Side-chain swaps in a nanobody against a VapC family toxin

The starting design was a 118-residue nanobody (VHH), modelled with all three CDR loops against a type II toxin-antitoxin VapC family toxin from Actinomycetota, possibly one domain of it.

Target sequence: MARTLDEGRLILNPVVYSEVSVGFASIESLDEALPPEDYEREDVPFEAAFLAGKAFLAYRKRGGEKRSPLPDFFIGAHAAVRKYRLLTRDTTRYRAYFPTVELIAP

Starting nanobody: QVQLVESGGGLVRPGGSLRLSCAASGSISLILGSGWYRQAPGKQRELVARITSVGKTAYADSVKGRFTISRDNAKNAVYLQMNSLKPEDTAVYYCNALIKGDPYRLYWGQGTQVTVSS

In silico complex, binder last:
Amino acid sequence: MARTLDEGRLILNPVVYSEVSVGFASIESLDEALPPEDYEREDVPFEAAFLAGKAFLAYRKRGGEKRSPLPDFFIGAHAAVRKYRLLTRDTTRYRAYFPTVELIAP
Amino acid sequence: QVQLVESGGGLVRPGGSLRLSCAASGSISLILGSGWYRQAPGKQRELVARITSVGKTAYADSVKGRFTISRDNAKNAVYLQMNSLKPEDTAVYYCNALIKGDPYRLYWGQGTQVTVSS
Repeated sequence: MARTLDEGRLILNPVVYSEVSVGFASIESLDEALPPEDYEREDVPFEAAFLAGKAFLAYRKRGGEKRSPLPDFFIGAHAAVRKYRLLTRDTTRYRAYFPTVELIAP
Repeated sequence: QVQLVESGGGLVRPGGSLRLSCAASGSISLILGSGWYRQAPGKQRELVARITSVGKTAYADSVKGRFTISRDNAKNAVYLQMNSLKPEDTAVYYCNALIKGDPYRLYWGQGTQVTVSS
């Protein structure tokens, strides 16, 4: 999940929204849990999508077995392009592919 | 499996105070957000207060200034301090938490009864 430096603002993109949606039966129930007042929605910029593709290329060169870009590449690239800090406890992949992104572990 | 357990409910006189606790048990990765909801007989469940992973809060108008939501990340717990209680606050109070996992899931507690009565 991407986060701004403006204290208490949380940025969601469609990729994070999709990951969260797996546990919800309806858009209405998910929007209730992630209200726009608390979780600001922002599309993934095309610059970030390009960077995600480059991260995936590096992943494949290191022997990665997935045949399409992983969600983490879009999430990390979005934070990199917008200079957001990224809220996560899974730091290994983000440090490997997006070393300039500051990670916050809650 | 994660379970949320509410505690702290009970019977209290008008003007009194109660502190509700919501503790998450099990292996907890990351709580993205949590809230307290209430449901009185014959009414729909309504939001009372919510808090995000970074501490941003929001309150229902009916409880602003009287109720305070807080969290303790080390204990994976969320609290609702309820002051200046009124009979209209009588309800079953539920906590929820959106917890990161594979997949993310919204968990609900079983509820705890709060009764404000002379």

Numbering runs sequentially along each chain, without an antibody scheme. CDR1 formed backbone hydrogen bonds to target Y39 and R89. In CDR2, R50 and K56 made salt bridges with target D38. CDR3 lay against a largely hydrophobic patch including target V20, F24 and L34.

All structures and outcomes here were computed, not measured. Each variant was compared with the parent sequence, meaning the best design up to that point, and every swap was in the binder.

The binder bearing K100→Y + Y104→W was predicted to stick to the target better than the parent sequence. In CDR3, K100 had made no steady contact, whereas tyrosine packed against target L87, T88, R89 and P106 and hydrogen-bonded to the R89 backbone. W104 traded target E19 for M1 and L34 while keeping V20. The pose shifted, and both rings plausibly buried more nonpolar surface. This variant became the parent sequence.

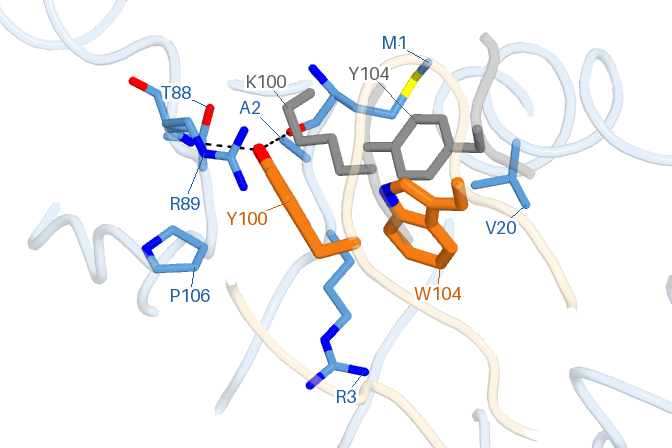
K100→Y + Y104→W near target M1, V20, R89 and P106, with old side chains gray, new ones orange and target residues blue. These views use one predicted model apiece and draw its polar contacts as dashes; a bond that most other predictions lack is treated as absent in the text.

When L32→I + W104→F was introduced, predicted binding was weakened. I32 in CDR1 kept the backbone hydrogen bond to target Y39 and added packing on M1 and Y39. Phenylalanine at 104 still touched target M1 and V20 but lost L34, suggesting that the smaller ring filled this patch less well.

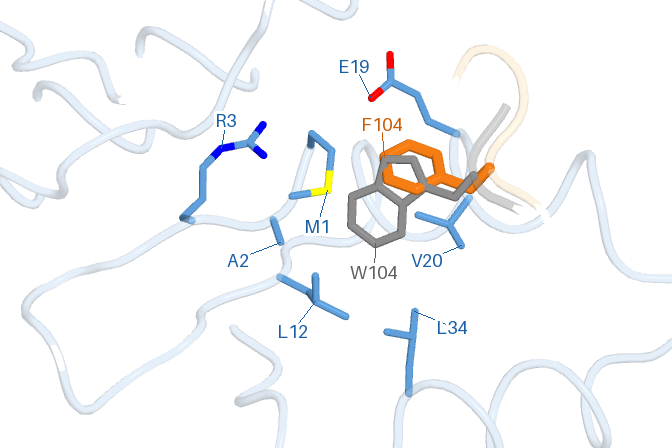
W104→F with target M1, V20 and L34.

For the L98→R + Y100→D variant, expected binding was far weaker than the parent's. The model could not place it reliably, so no new contacts could be read. L98 in CDR3 had rested on target F24 and L34, and Y100 on L87 and P106. Charged groups are costly to bury against such surfaces, a likely difficulty for both swaps.

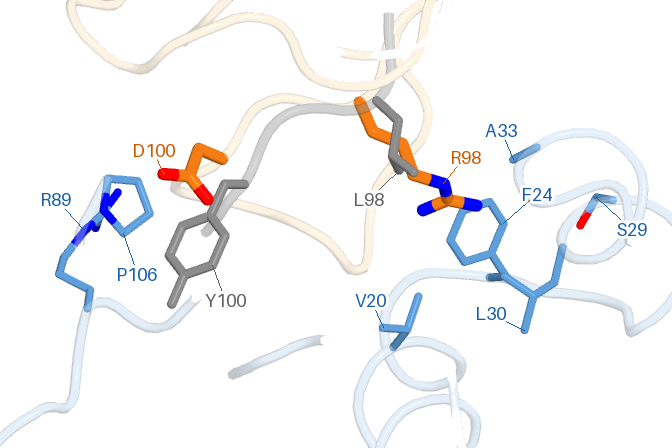
L98→R + Y100→D laid onto the earlier design's pose, with target V20, F24, R89 and P106.

The Y100→H + L106→M variant might well bind as tightly as the parent, according to the prediction. Histidine held none of the tyrosine's contacts steadily, but M106 in CDR3 kept target F24 and added A33. Binder S29 also recovered its backbone hydrogen bond to target R89, and binder L98 its contact with V20. Gains and losses may have cancelled, and the parent was retained.

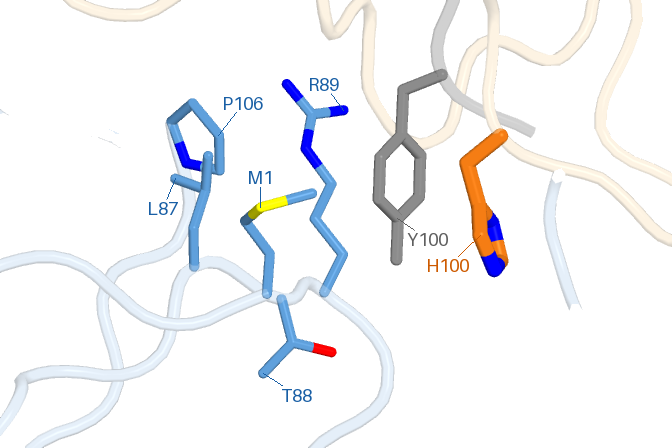
Y100→H with target L87, T88, R89 and P106.

L98→F + Y100→D seemed to diminish predicted affinity greatly, and no dependable pose emerged. Phenylalanine preserved the hydrophobic character at 98 but might have crowded target F24 and L34. Aspartate at 100 had now appeared in two sharply poorer variants, making it suspect, although neither isolated it.

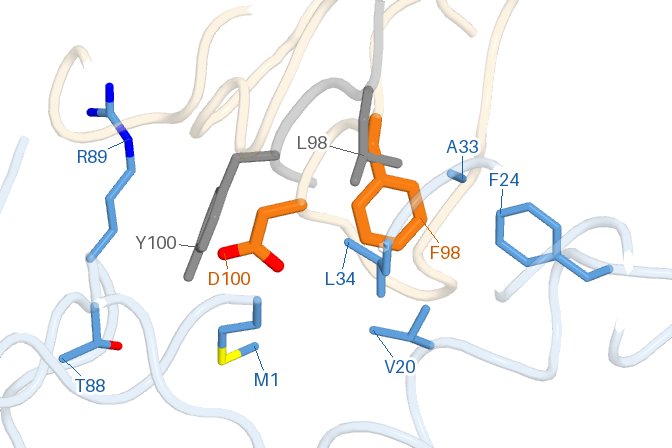
L98→F + Y100→D with target F24, L34, T88 and R89.

The binder bearing L32→Y + T52→I was modelled as sticking less well than the parent. Y32 packed on target L87 but lost the backbone hydrogen bond to Y39. In CDR2, I52 kept target L10 and Y39 while losing D38, an acidic neighbour that probably suited threonine's hydroxyl better. The pose shifted, perhaps to accommodate the added bulk.

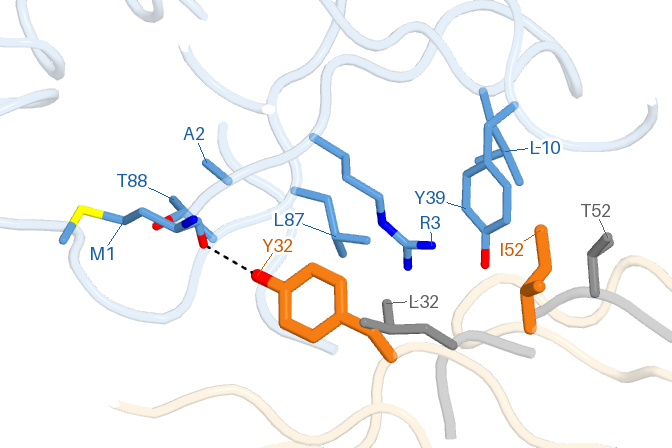
L32→Y + T52→I with target L10, Y39 and L87.

With R50→S + P103→K, predicted binding was severely weakened, and the binder's placement became uncertain. R50 in CDR2 had packed on target P35, which a short serine would struggle to reach. P103 had touched target V22 and G23, and replacing it with lysine may also have loosened CDR3, since proline restrains the backbone.

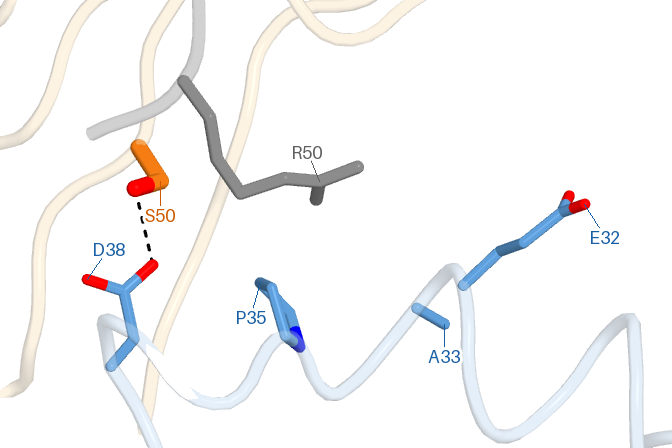
R50→S with target E32, A33, P35 and D38.

For S53→D + L106→I, expected binding fell far below the parent's, without a trustworthy pose. S53 in CDR2 had hydrogen-bonded to target R3, and L106 had packed on F24. Aspartate might seem a good partner for arginine, and isoleucine is a conservative change, so the old contacts did not readily explain so large a drop.

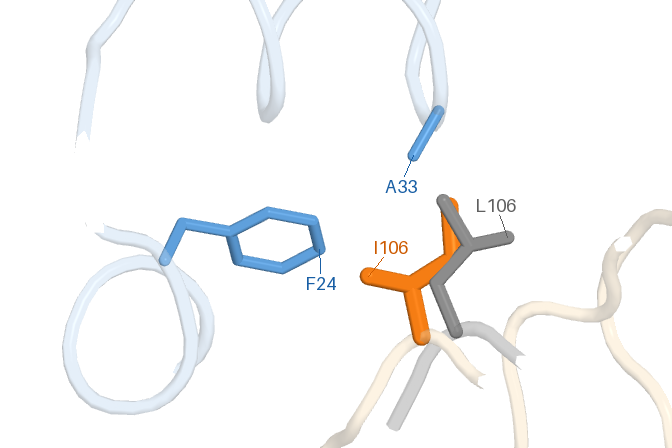
L106→I with target F24 and A33.

The G33→A + Y100→G variant was predicted to bind less tightly than the parent. Alanine in CDR1 turned a glancing contact with target Y39 into real packing. Glycine at 100, however, only grazed target R89, and in the shifted pose binder L98 left F24. The added methyl group apparently could not offset these losses.

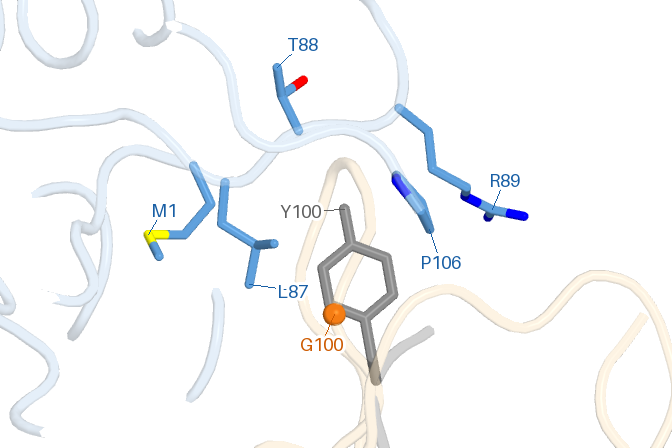
Y100→G with target L87, T88, R89 and P106.

K56→R + T57→P, both in CDR2, appeared to lower affinity in the model. K56 had hydrogen-bonded to the backbone of target E37, whereas arginine only brushed D38. Neither residue at 57 touched the target steadily, but proline may have reshaped the loop. Binder D102 also came close to target E19, an unfavorable pairing of negative charges.

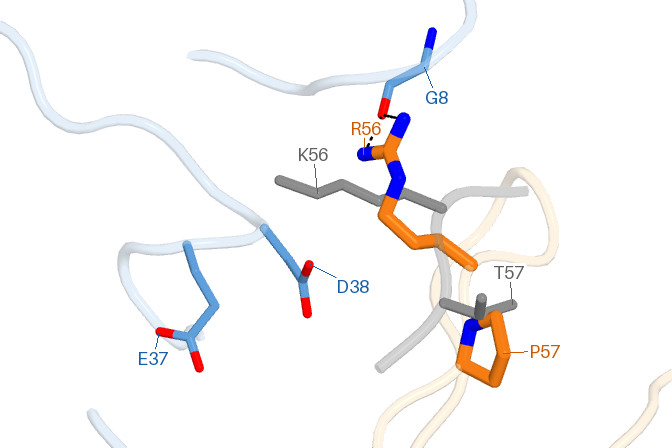
K56→R + T57→P with target G8, E37 and D38.

The binder bearing G33→E + L98→D was predicted to stick far worse than the parent and found no reliable pose. G33 had sat at the edge of target Y39, near acidic D38, while L98 had covered F24 and L34. Adding carboxylates probably risked both charge repulsion and the loss of hydrophobic packing.

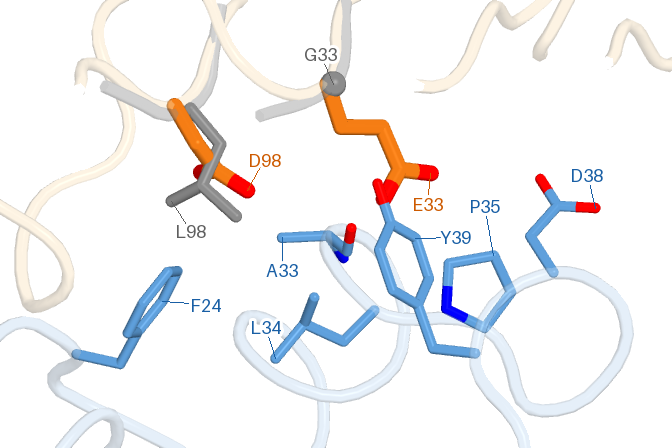
G33→E + L98→D laid onto the earlier design's pose, with target F24, L34, D38 and Y39.

When P103→W + W104→I was introduced, computed binding was greatly weakened, leaving the pose unresolved. Moving the tryptophan one step along CDR3 put bulk where proline had met target V22 and G23. It also left a much smaller side chain to cover target M1, V20 and L34. Either change could have spoiled the fit.

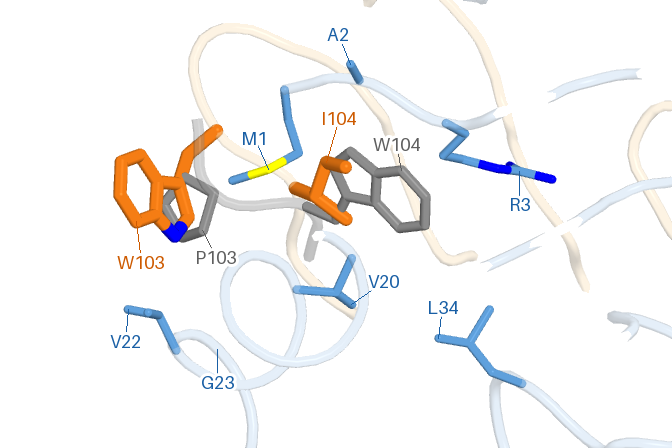
P103→W + W104→I with target M1, V20, V22, G23 and L34.

For Y100→L + L106→F, expected binding was stronger than the parent's. Leucine gave up target T88 and the hydrogen bond to the R89 backbone but still packed on L87, R89 and P106. F106 extended its contact from target F24 to V20 and A33. The pose shifted, bringing framework L47 onto target E32. Broader hydrophobic coverage plausibly outweighed the lost bond, and both swaps entered the parent sequence.

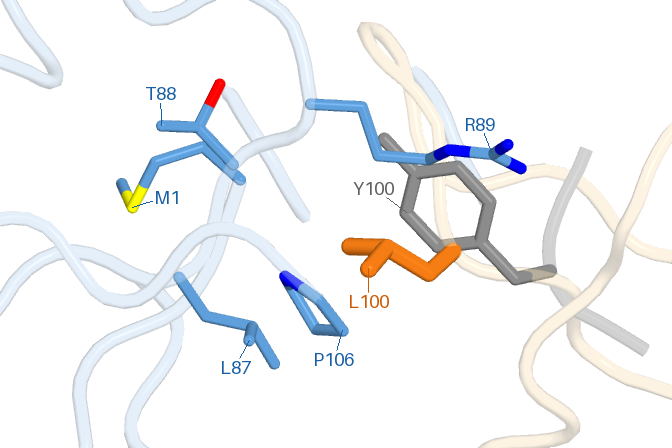
Y100→L with target L87, T88, R89 and P106.

The L100→V + F106→M variant looked likely, in the model, to bind less tightly than the parent. Valine kept target R89 but fell short of L87 and P106, while methionine kept F24 and A33 but lost V20. The pose moved as well. Both side chains remained hydrophobic, so reach and shape probably mattered.

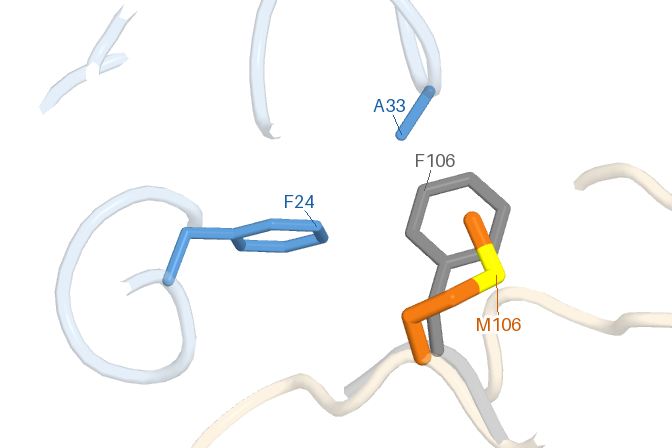
F106→M with target F24 and A33, the old binder laid onto the new pose.

V54→I + L100→Y seemed to reduce predicted affinity sharply. In CDR2, isoleucine kept target D38 but lost R9. The restored tyrosine packed on target L87, T88, R89 and P106 and hydrogen-bonded to the nearby backbone. These contacts did not explain the decline, a reminder that a well-connected side chain does not guarantee a better design.

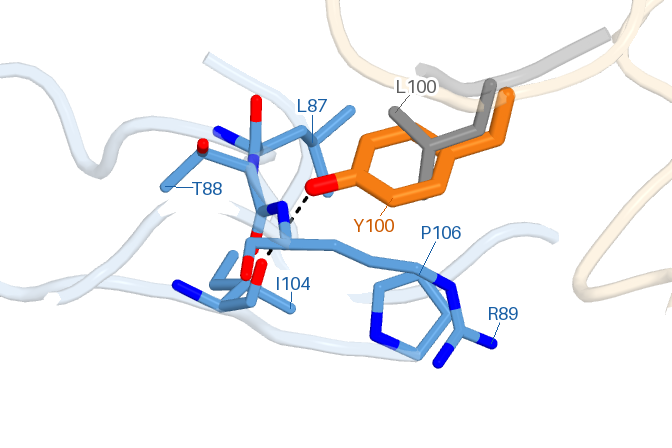
L100→Y with target L87, T88, R89 and P106.

The binder bearing G101→R + F106→L was expected to stick much worse than the parent, and its position could not be established. G101 in CDR3 had only skimmed target M1, while F106 had covered V20, F24 and A33. Leucine at 106 had been compatible with earlier poses, casting some suspicion on replacing the flexible glycine with a large charged residue.

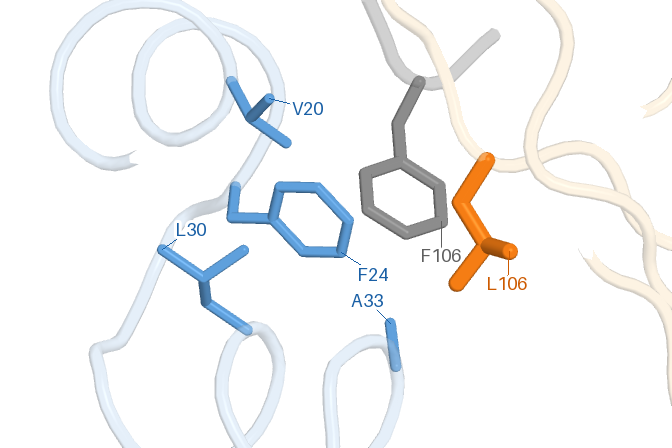
F106→L with target V20, F24, L30 and A33.

When S53→V + K56→R was introduced, predicted binding was improved. Like the serine, V53 packed on target L10 and Y39 and made a backbone hydrogen bond to Y39, but its nonpolar side chain probably suited them better. R56 preserved the salt bridge with target D38. Elsewhere, binder W104 gained target L12 and framework W108 gained F24. Arginine at 56 had fared worse alongside P57 in an earlier parent, so context apparently mattered. Both swaps were carried forward.

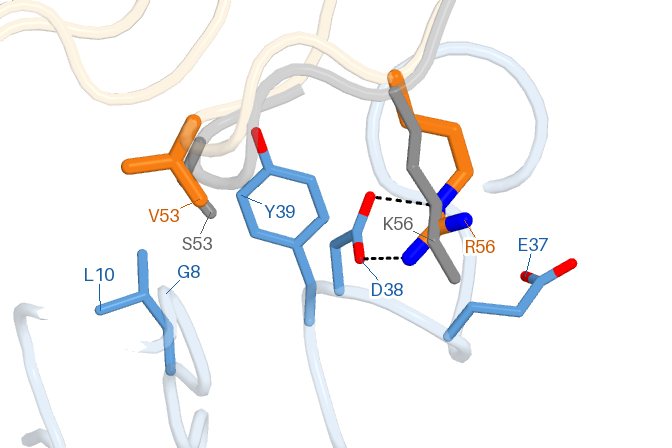
S53→V + K56→R with target L10, E37, D38 and Y39.

For P103→R + R105→E, expected binding was on par with the parent's. Proline had packed on target E19, which arginine hardly touched despite its opposite charge. Position 105, also in CDR3, made no steady contact either way. Binder D102 lost hydrogen bonds to target T88 and R89, perhaps offset by new packing from binder V54 and L100. The parent was retained.

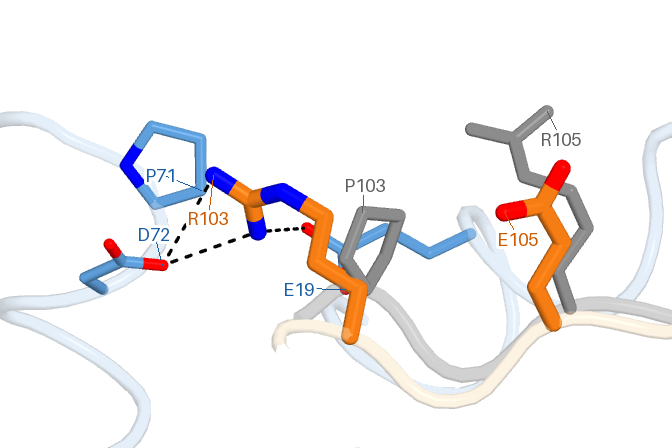
P103→R + R105→E with target E19, P71 and D72.

The best design overall carried S53→V + K56→R + K100→L + Y104→W + L106→F. It was predicted to bind far better than the start, with a confidently modelled interface.

Final nanobody: QVQLVESGGGLVRPGGSLRLSCAASGSISLILGSGWYRQAPGKQRELVARITVVGRTAYADSVKGRFTISRDNAKNAVYLQMNSLKPEDTAVYYCNALILGDPWRFYWGQGTQVTVSS

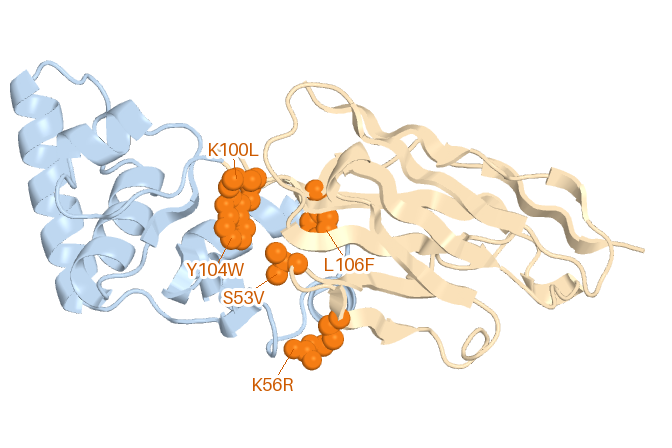
The final complex, with the target pale blue, the binder pale orange and side chains that differ from the start as orange spheres.

Because swaps came in pairs, individual preferences remain inferences. The predictions favor large hydrophobic side chains in CDR3: W104 against target L10, L12, V16 and V20, and F106 against V20, F24 and L34, supported by binder L98. They favor leucine at 100 against target L87 and P106, with binder D102 hydrogen-bonding around target T88 to D90. Beside target Y39, they favor binder L32 and V53 with their backbone hydrogen bonds intact. Around target P35 and D38, they favor R50 for packing, polar T52 and a positive residue at 56.

The predictions argue against charge at binder position 98, aspartate at 100, smaller side chains at 104, and disturbing R50 or G101, though each was tested only with another swap. Above all, they favor well-fitted hydrophobic coverage of the target's V20 and F24 patch, flanked by polar anchors at D38, Y39 and R89.